# Interface substitutions in a minibinder against Immunity protein 51

The target was Immunity protein 51 from Methylobacteriaceae, or possibly one domain of it. Its binding site consisted mostly of loops and mixed hydrophobic side chains with acidic, basic and polar ones.

Target sequence: MAAGPSTDRETYAPFILGRSLLLVDPGLTAKAGIFRRRTGWIGNGYDWQSVATTVLTMRHPDMSGRIAFDSSADMFVARGDPADLIILAGAMRTAYHDDGLLTDVLSRAVLD

Starting binder, 79 residues: SEEFEEALEELREMVREARDLVVDFLQGEDVDIEEVEEQLEEIADFYDYLVDEFPGDKEQFDDLGESREKLFDILAENQ

Predicted starting complex, target first:
């Protein structure tokens, strides 16, 4: 199964996977520049929720109805079954660290 | 007003500090949970103070009250 706490810190960084999936500053706003290339996006917690919604629709449509979001301006929060959150965490980490992928996801996303 | 802006910045700082501790806890650091809970209560109290003192400005700090509630829930869920 998943490795211990130190592996969890690094595996999904900067997302924090516990009973929910969390993104907060400084990781939250570090990518604001990519969001701001598009009118109406600022890279806040709601915007990262839109990224997550788009990723689920694109790659994991069966999961999209099982993930519940609870984000605010200063944090992204996703709740769901542990196995689903692991899949989401991996997808979000991949988008976070690949500017081309993040840009493509945002081109498909609906502004919240 | 200058008084409101100072109070708003203080509330932001309180939320940021509590958030950092909750994150430390989630990442396996040895965090005094009782102290974090006390800080979250202080945030709730200060939020209520701002509602009473600056009711016309509530939209400018409602998000901080929401953040406090989410941090409290996240801390509770992971214990």
């Amino acid at each position: 199964m998943a490795a211990g706490p130190s592996t969890d810190r690094e595996t999904y960084a900067p997302f924090i996977l516990g009973r929910s999936l969390l993104l907060v500053d400084p990781g939250l706003t570090a990518k604001a520049g990519i969001f701001r290339r598009r009118t109406g996006w600022i890279g806040n917690g709601y915007d990262w929720q839109s990224v997550a919604t788009t990723v689920l629709t694109m790659r994991h449509p069966d999961m999209s109805g099982r993930i519940a979001f609870d984000s605010s301006a200063d944090m992204f929060v996703a709740r769901g079954d542990p196995a689903d959150l692991i899949i989401l965490a991996g997808a979000m980490r991949t988008a976070y660290h690949d500017d081309g992928l993040l840009t493509d996801v945002l081109s498909r996303a609906v502004l919240d | 007003s200058e008084e409101f802006e100072e109070a708003l910045e203080e509330l932001r700082e309180m939320v940021r500090e509590a958030r950092d501790l909750v994150v430390d806890f989630l990442q396996g650091e040895d965090v005094d949970i009782e102290e974090v809970e006390e800080q979250l209560e202080e945030i709730a109290d200060f939020y209520d103070y701002l509602v009473d003192e600056f009711p016309g400005d509530k939209e400018q700090f409602d998000d901080l009250g929401e953040s406090r509630e989410k941090l409290f829930d996240i801390l509770a869920e992971n214990q």

All structures and outcomes described here were computed, and none was measured in the laboratory.

Initially, binder helix 1 lay against target Arg9, Ile16 and Val24. Helix 3 followed the target loop from Asp70 to Met75 and reached target Arg19, Leu22 and Arg79. Each candidate was made by substituting binder residues in the current lead and was compared with that lead.

## The region around target Asp70 and Arg79

Changing aspartate 73 to lysine was predicted to improve binding. The aspartate had only grazed target Arg79, whereas the lysine rested against it and formed a salt bridge with target Asp70. That attraction plausibly outweighed repulsion from the arginine. This candidate became the current lead.

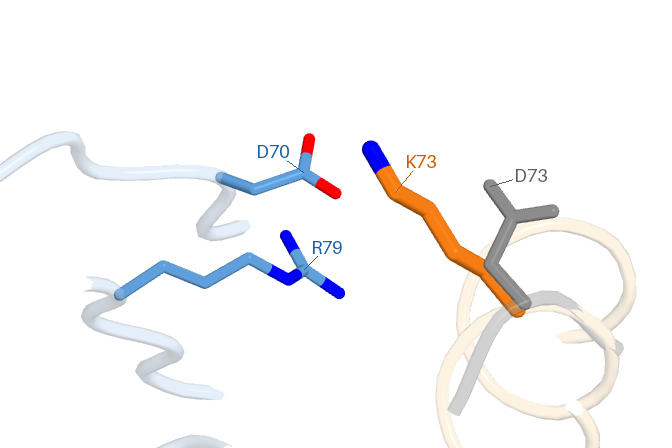
Aspartate 73 to lysine, with the old side chain in gray, the new one in orange, and target Asp70 and Arg79 in blue. Here and below, any dashes link polar atoms that lie close in one sampled model; the text counts only contacts that most of the models share.

With glutamate 77 changed to arginine, the binder was far less likely to bind, by the model. A salt bridge to target Arg79 gave way to neighboring positive charges, although the new arginine paired with target Asp70. The binder also shifted, and its Val23 and Leu26 lost contact with target Ile16.

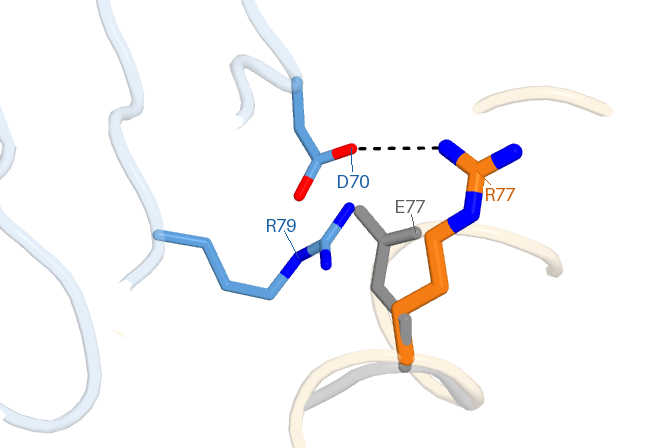
Glutamate 77 to arginine near target Asp70 and Arg79, with the old binder laid onto the new pose.

Combining arginine 19 to methionine with lysine 73 to aspartate was predicted to impair binding. Methionine preserved the contact with target Val24, but aspartate replaced the salt bridge to target Asp70 with a like-charge pairing. Undoing the earlier gain probably contributed.

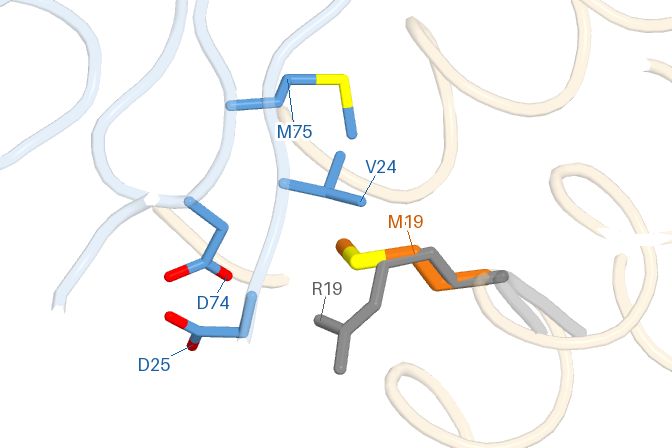
Arginine 19 to methionine, with target Val24, Asp25, Asp74 and Met75.

Serine 67 to methionine, together with lysine 73 to glutamate, was predicted to diminish binding sharply. Methionine lay against target Asp74 and Met75 but lacked the serine's hydrogen bond to Asp74, while glutamate brought negative charge close to target Asp70. Either substitution could have been costly.

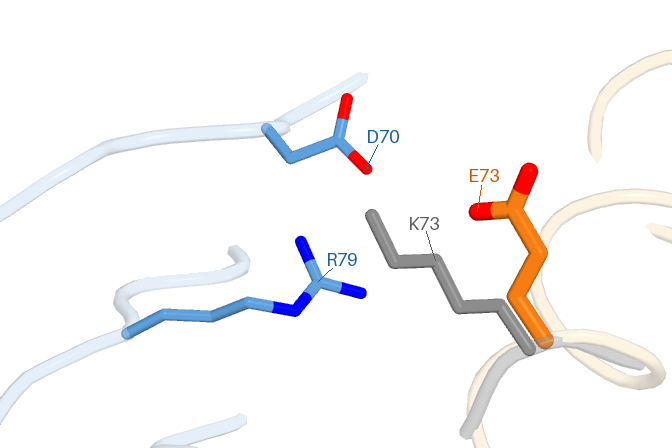
Lysine 73 to glutamate, beside target Asp70 and Arg79.

## The target loops bearing Ile16 and Asp74

Leucine 26 to histidine left predicted binding about the same, and leucine was retained. Histidine kept the contact with target Ile16, reached target Leu17, Gly18 and Leu22, and hydrogen-bonded to target Ser20. Other contacts rearranged, with binder Val23 moving from target Ile16 to Val24. The cost of shielding a polar ring from water may have offset the added interactions.

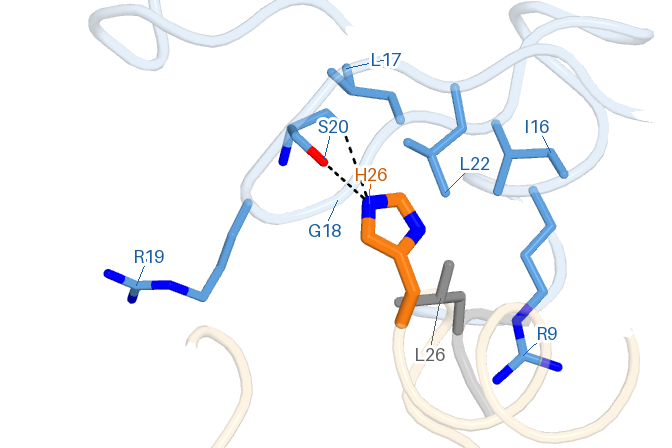
Leucine 26 to histidine, among target Ile16, Leu17, Gly18, Ser20 and Leu22.

A candidate carrying glutamine 27 to alanine and lysine 70 to histidine was much less likely to bind, by the model. Alanine gave up the glutamine's contact with target Arg9, and its backbone bonded to target Thr7. Histidine, usually uncharged, hydrogen-bonded to target Ser72 and the Asp70 backbone but lost the lysine's salt bridge to Asp70. The binder shifted, again separating its Val23 and Leu26 from target Ile16.

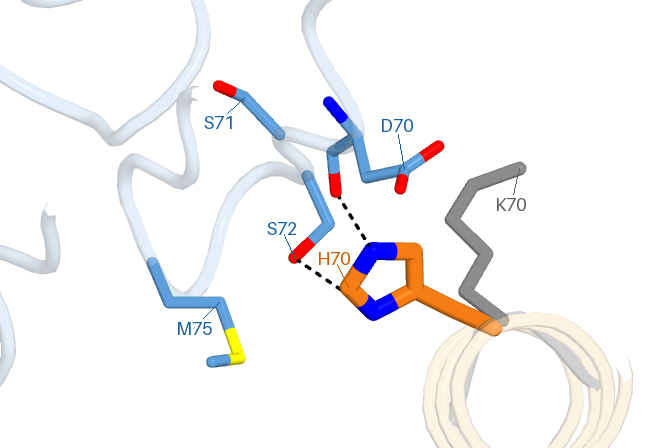
Lysine 70 to histidine near target Asp70, Ser71, Ser72 and Met75, with the old binder laid onto the new pose.

Pairing serine 67 to alanine with lysine 73 to glutamate was predicted to impair binding severely. Alanine touched target Asp74 but had no hydroxyl to bond with it. Glutamate traded the salt bridge with target Asp70 for one with target Arg79, yet stayed near Asp70, where repulsion was likely.

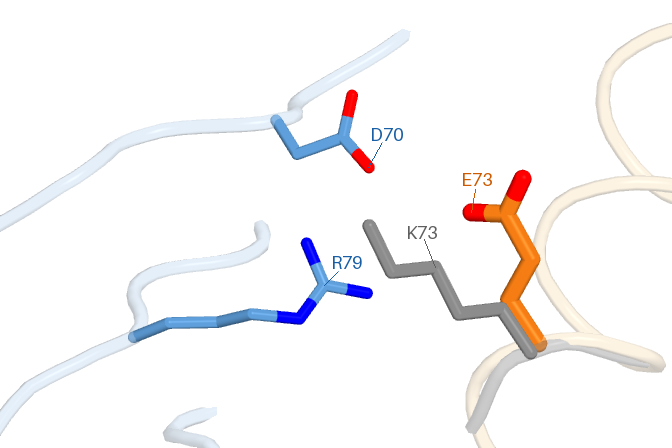
Lysine 73 to glutamate, shown with target Asp70 and Arg79.

Leucine 26 to isoleucine and glutamine 27 to tyrosine were together predicted to boost binding. Isoleucine maintained the contact with target Ile16. Where glutamine had met only target Arg9, tyrosine also covered target Thr7, Asp8 and Ile16, and binder Asp24 gained a salt bridge to that arginine. The broad aromatic ring offered a plausible explanation, although neither substitution was tested alone. Both entered the current lead.

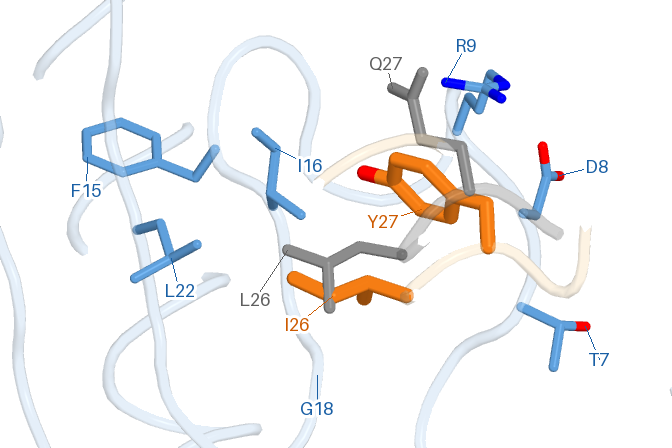
Glutamine 27 to tyrosine and leucine 26 to isoleucine, with target Thr7, Asp8, Arg9 and Ile16.

Arginine 19 to tryptophan with serine 67 to threonine made binding less likely, by the model. Tryptophan extended the arginine's contact with target Val24 to Leu22 and Met75, and threonine kept the hydrogen bond to target Asp74. However, binder Leu71 lost target Met75, and binder Lys70 fitted less closely against target Asp70 and Ser71, suggesting that the bulky ring disturbed helix 3.

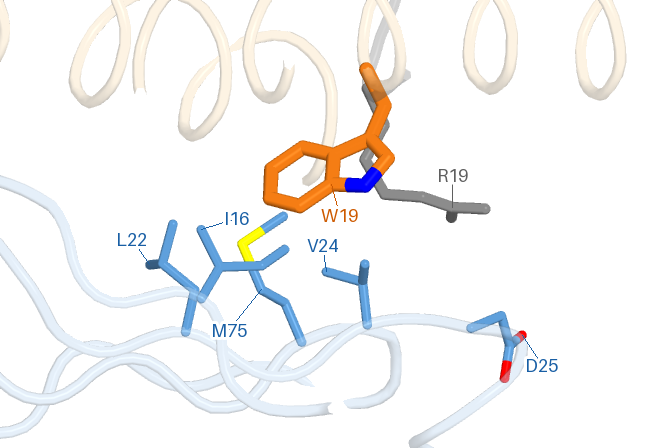
Arginine 19 to tryptophan, with target Leu22, Val24 and Met75.

## The face of binder helix 3 and its surroundings

A combination of aspartate 63 to glutamate, glutamate 66 to lysine, serine 67 to threonine and asparagine 78 to glutamate was predicted to improve binding. Binder Asp63 had sat near the like charge of target Asp74, whereas the longer glutamate hydrogen-bonded to target Tyr46 and the Ala73 backbone. Threonine kept the bond to target Asp74 and added one to target Ser72.

Binder Glu78 preserved the asparagine's bond to the backbone of target Arg19 and also met target Gly18. Binder Lys66 only skimmed target Ser72, against which the glutamate had rested. The wider hydrogen-bond network may have explained the gain, but the contributions could not be separated. All four substitutions were carried forward.

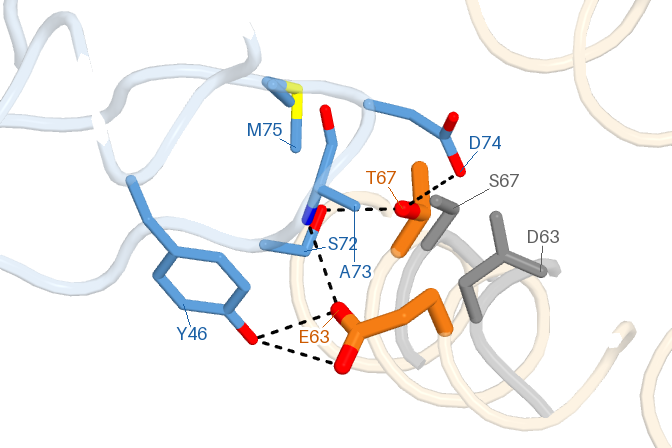
Aspartate 63 to glutamate and serine 67 to threonine, with target Tyr46, Ser72, Ala73 and Asp74.

Arginine 19 to aspartate, glutamate 63 to leucine, lysine 70 to arginine and glutamate 77 to phenylalanine were jointly predicted to diminish binding greatly. The original residues had engaged target Val24, Tyr46, Asp70 and Arg79, respectively. The model could not place this candidate reliably, so no new contacts were available to explain the result.

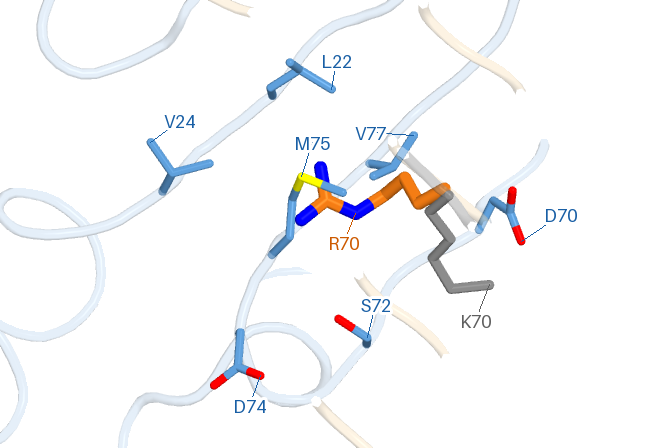
Lysine 70 to arginine near target Asp70, Ser72 and Met75, with the candidate laid onto the earlier design's pose.

## The flanks near target Arg9, Arg19 and Tyr46

Shortening glutamate 29 to aspartate made little difference to predicted binding, and glutamate stayed. Either acid in this binder loop formed a salt bridge with target Arg9, suggesting that side-chain length mattered little here.

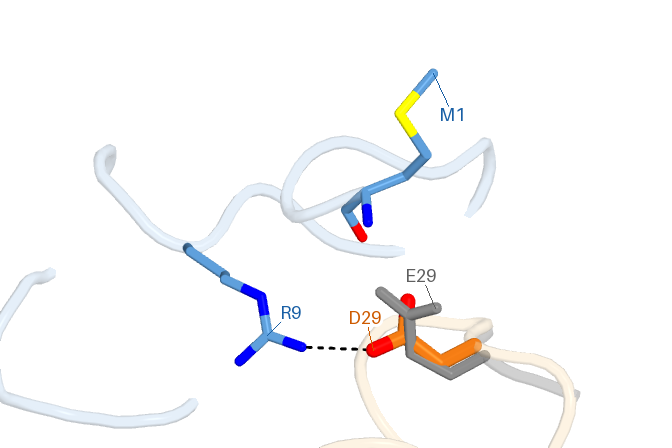
Glutamate 29 to aspartate, with target Met1 and Arg9.

Lysine 73 to tryptophan plus glutamate 78 to aspartate was predicted to impair binding. The lysine, by now without its bridge to target Asp70, had leaned on target Arg79, and tryptophan did so without the like charge. The shorter aspartate still touched target Arg19 but lost the bond to its backbone and the contact with target Gly18. Insufficient reach was one possible cause.

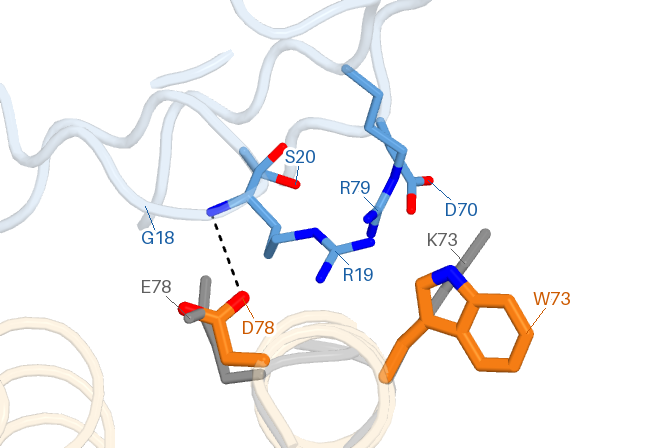
Glutamate 78 to aspartate and lysine 73 to tryptophan, with target Gly18, Arg19, Asp70 and Arg79.

By the model, a candidate with isoleucine 26 to alanine and glutamate 77 to aspartate was less likely to bind. Alanine scarcely reached target Ile16, the isoleucine's partner, and binder Tyr27 lost contact with target Asp8. Since aspartate kept the salt bridge to target Arg79, reduced hydrophobic contact seemed the likelier cause.

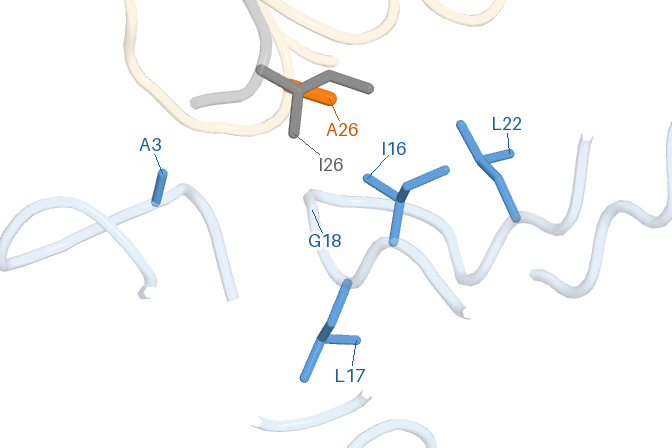
Isoleucine 26 to alanine, with target Ile16, Leu17, Gly18 and Leu22.

Changing tyrosine 27 to phenylalanine and glutamate 78 to lysine was predicted to diminish binding. Phenylalanine reproduced the tyrosine's contacts with target Asp8, Arg9 and Ile16. Lysine lost target Gly18 and the backbone bond to target Arg19, barely brushing that residue. This pointed to position 78, although a role for the tyrosine hydroxyl was not excluded.

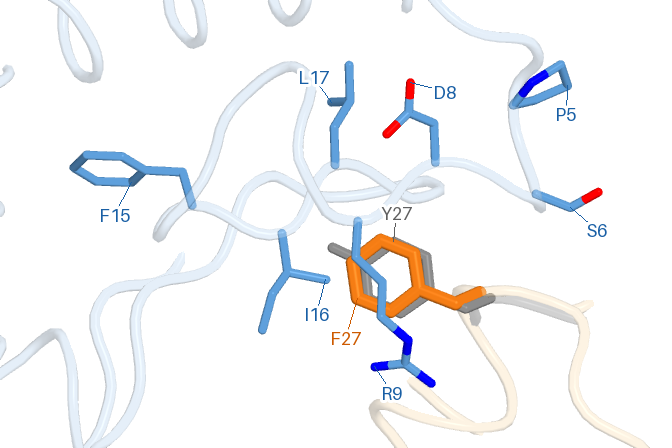
Tyrosine 27 to phenylalanine, with target Asp8, Arg9 and Ile16.

With glutamate 78 changed to glutamine, the binder was about as likely to bind, by the model, and the current lead stood. Glutamine fitted less closely against target Gly18 and Arg19 but kept the backbone hydrogen bond, suggesting that this bond mattered more than negative charge.

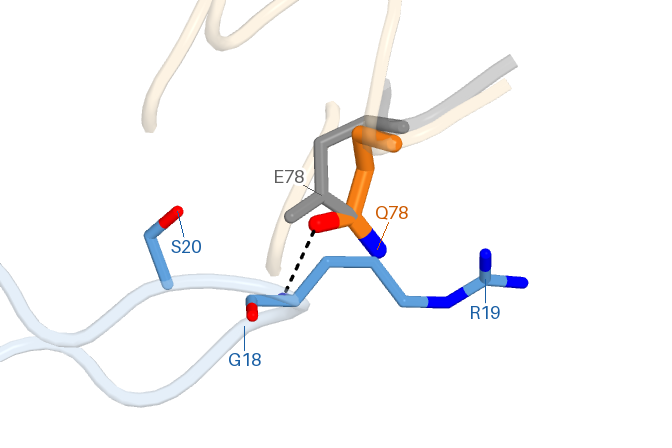
Glutamate 78 to glutamine, with target Gly18, Arg19 and Ser20.

Glutamate 63 to glutamine, alongside leucine 64 to glutamine, was predicted to impair binding. Binder Gln63 still bonded to the backbone of target Ala73 but lost target Tyr46, and binder Ile74 lost target Met75. Position 64 hardly met the target with either side chain, though a polar residue there might have unsettled the binder's own packing.

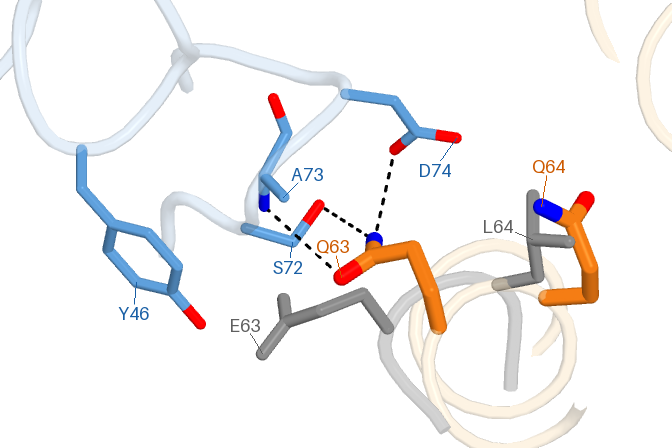
Glutamate 63 to glutamine and leucine 64 to glutamine, with target Tyr46, Ser72, Ala73 and Asp74.

## The interface as a whole

The best design carried Ile26, Tyr27, Glu63, Lys66, Thr67, Lys73 and Glu78. By the model, it was far more likely to bind than the starting design, and its interface was predicted with confidence.

Final binder sequence: SEEFEEALEELREMVREARDLVVDFIYGEDVDIEEVEEQLEEIADFYDYLVDEFPGDKEQFDELGKTREKLFKILAEEQ

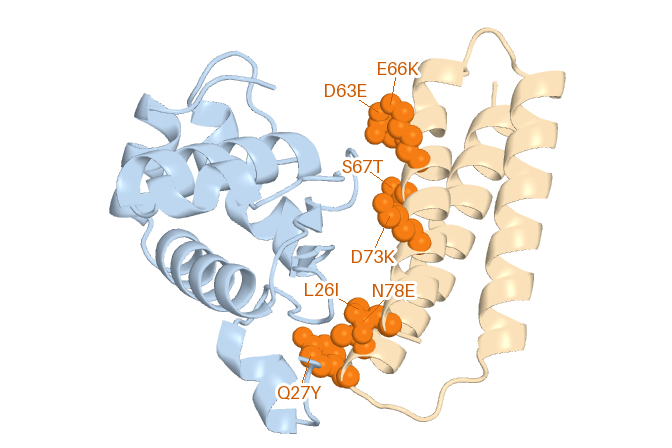
The final complex, with the target in pale blue, the binder in pale orange and side chains that differ from the start as orange spheres.

On binder helix 1, the predictions favored hydrophobic side chains at 23 and 26 against target Ile16, although histidine was tolerated at 26. They also favored an aromatic ring at 27, with acids at 24 and loop position 29 pairing with target Arg9.

On helix 3, they favored glutamate at 63 to reach target Tyr46, a hydroxyl at 67 for target Asp74, lysines at 70 and 73 near target Asp70 and Arg79, and an acid at 77 for that arginine. Position 78 suited glutamate or glutamine bonded to the backbone of target Arg19, while binder Leu71 and Ile74 covered the hydrophobic patch at target Met75 and Leu22.

The predictions argued most directly against arginine at binder position 77. Evidence from combined substitutions also discouraged acids at 73, alanine at 26, aspartate or lysine at 78, loss of the hydroxyl at 67, and replacement of binder Arg19 or Lys70.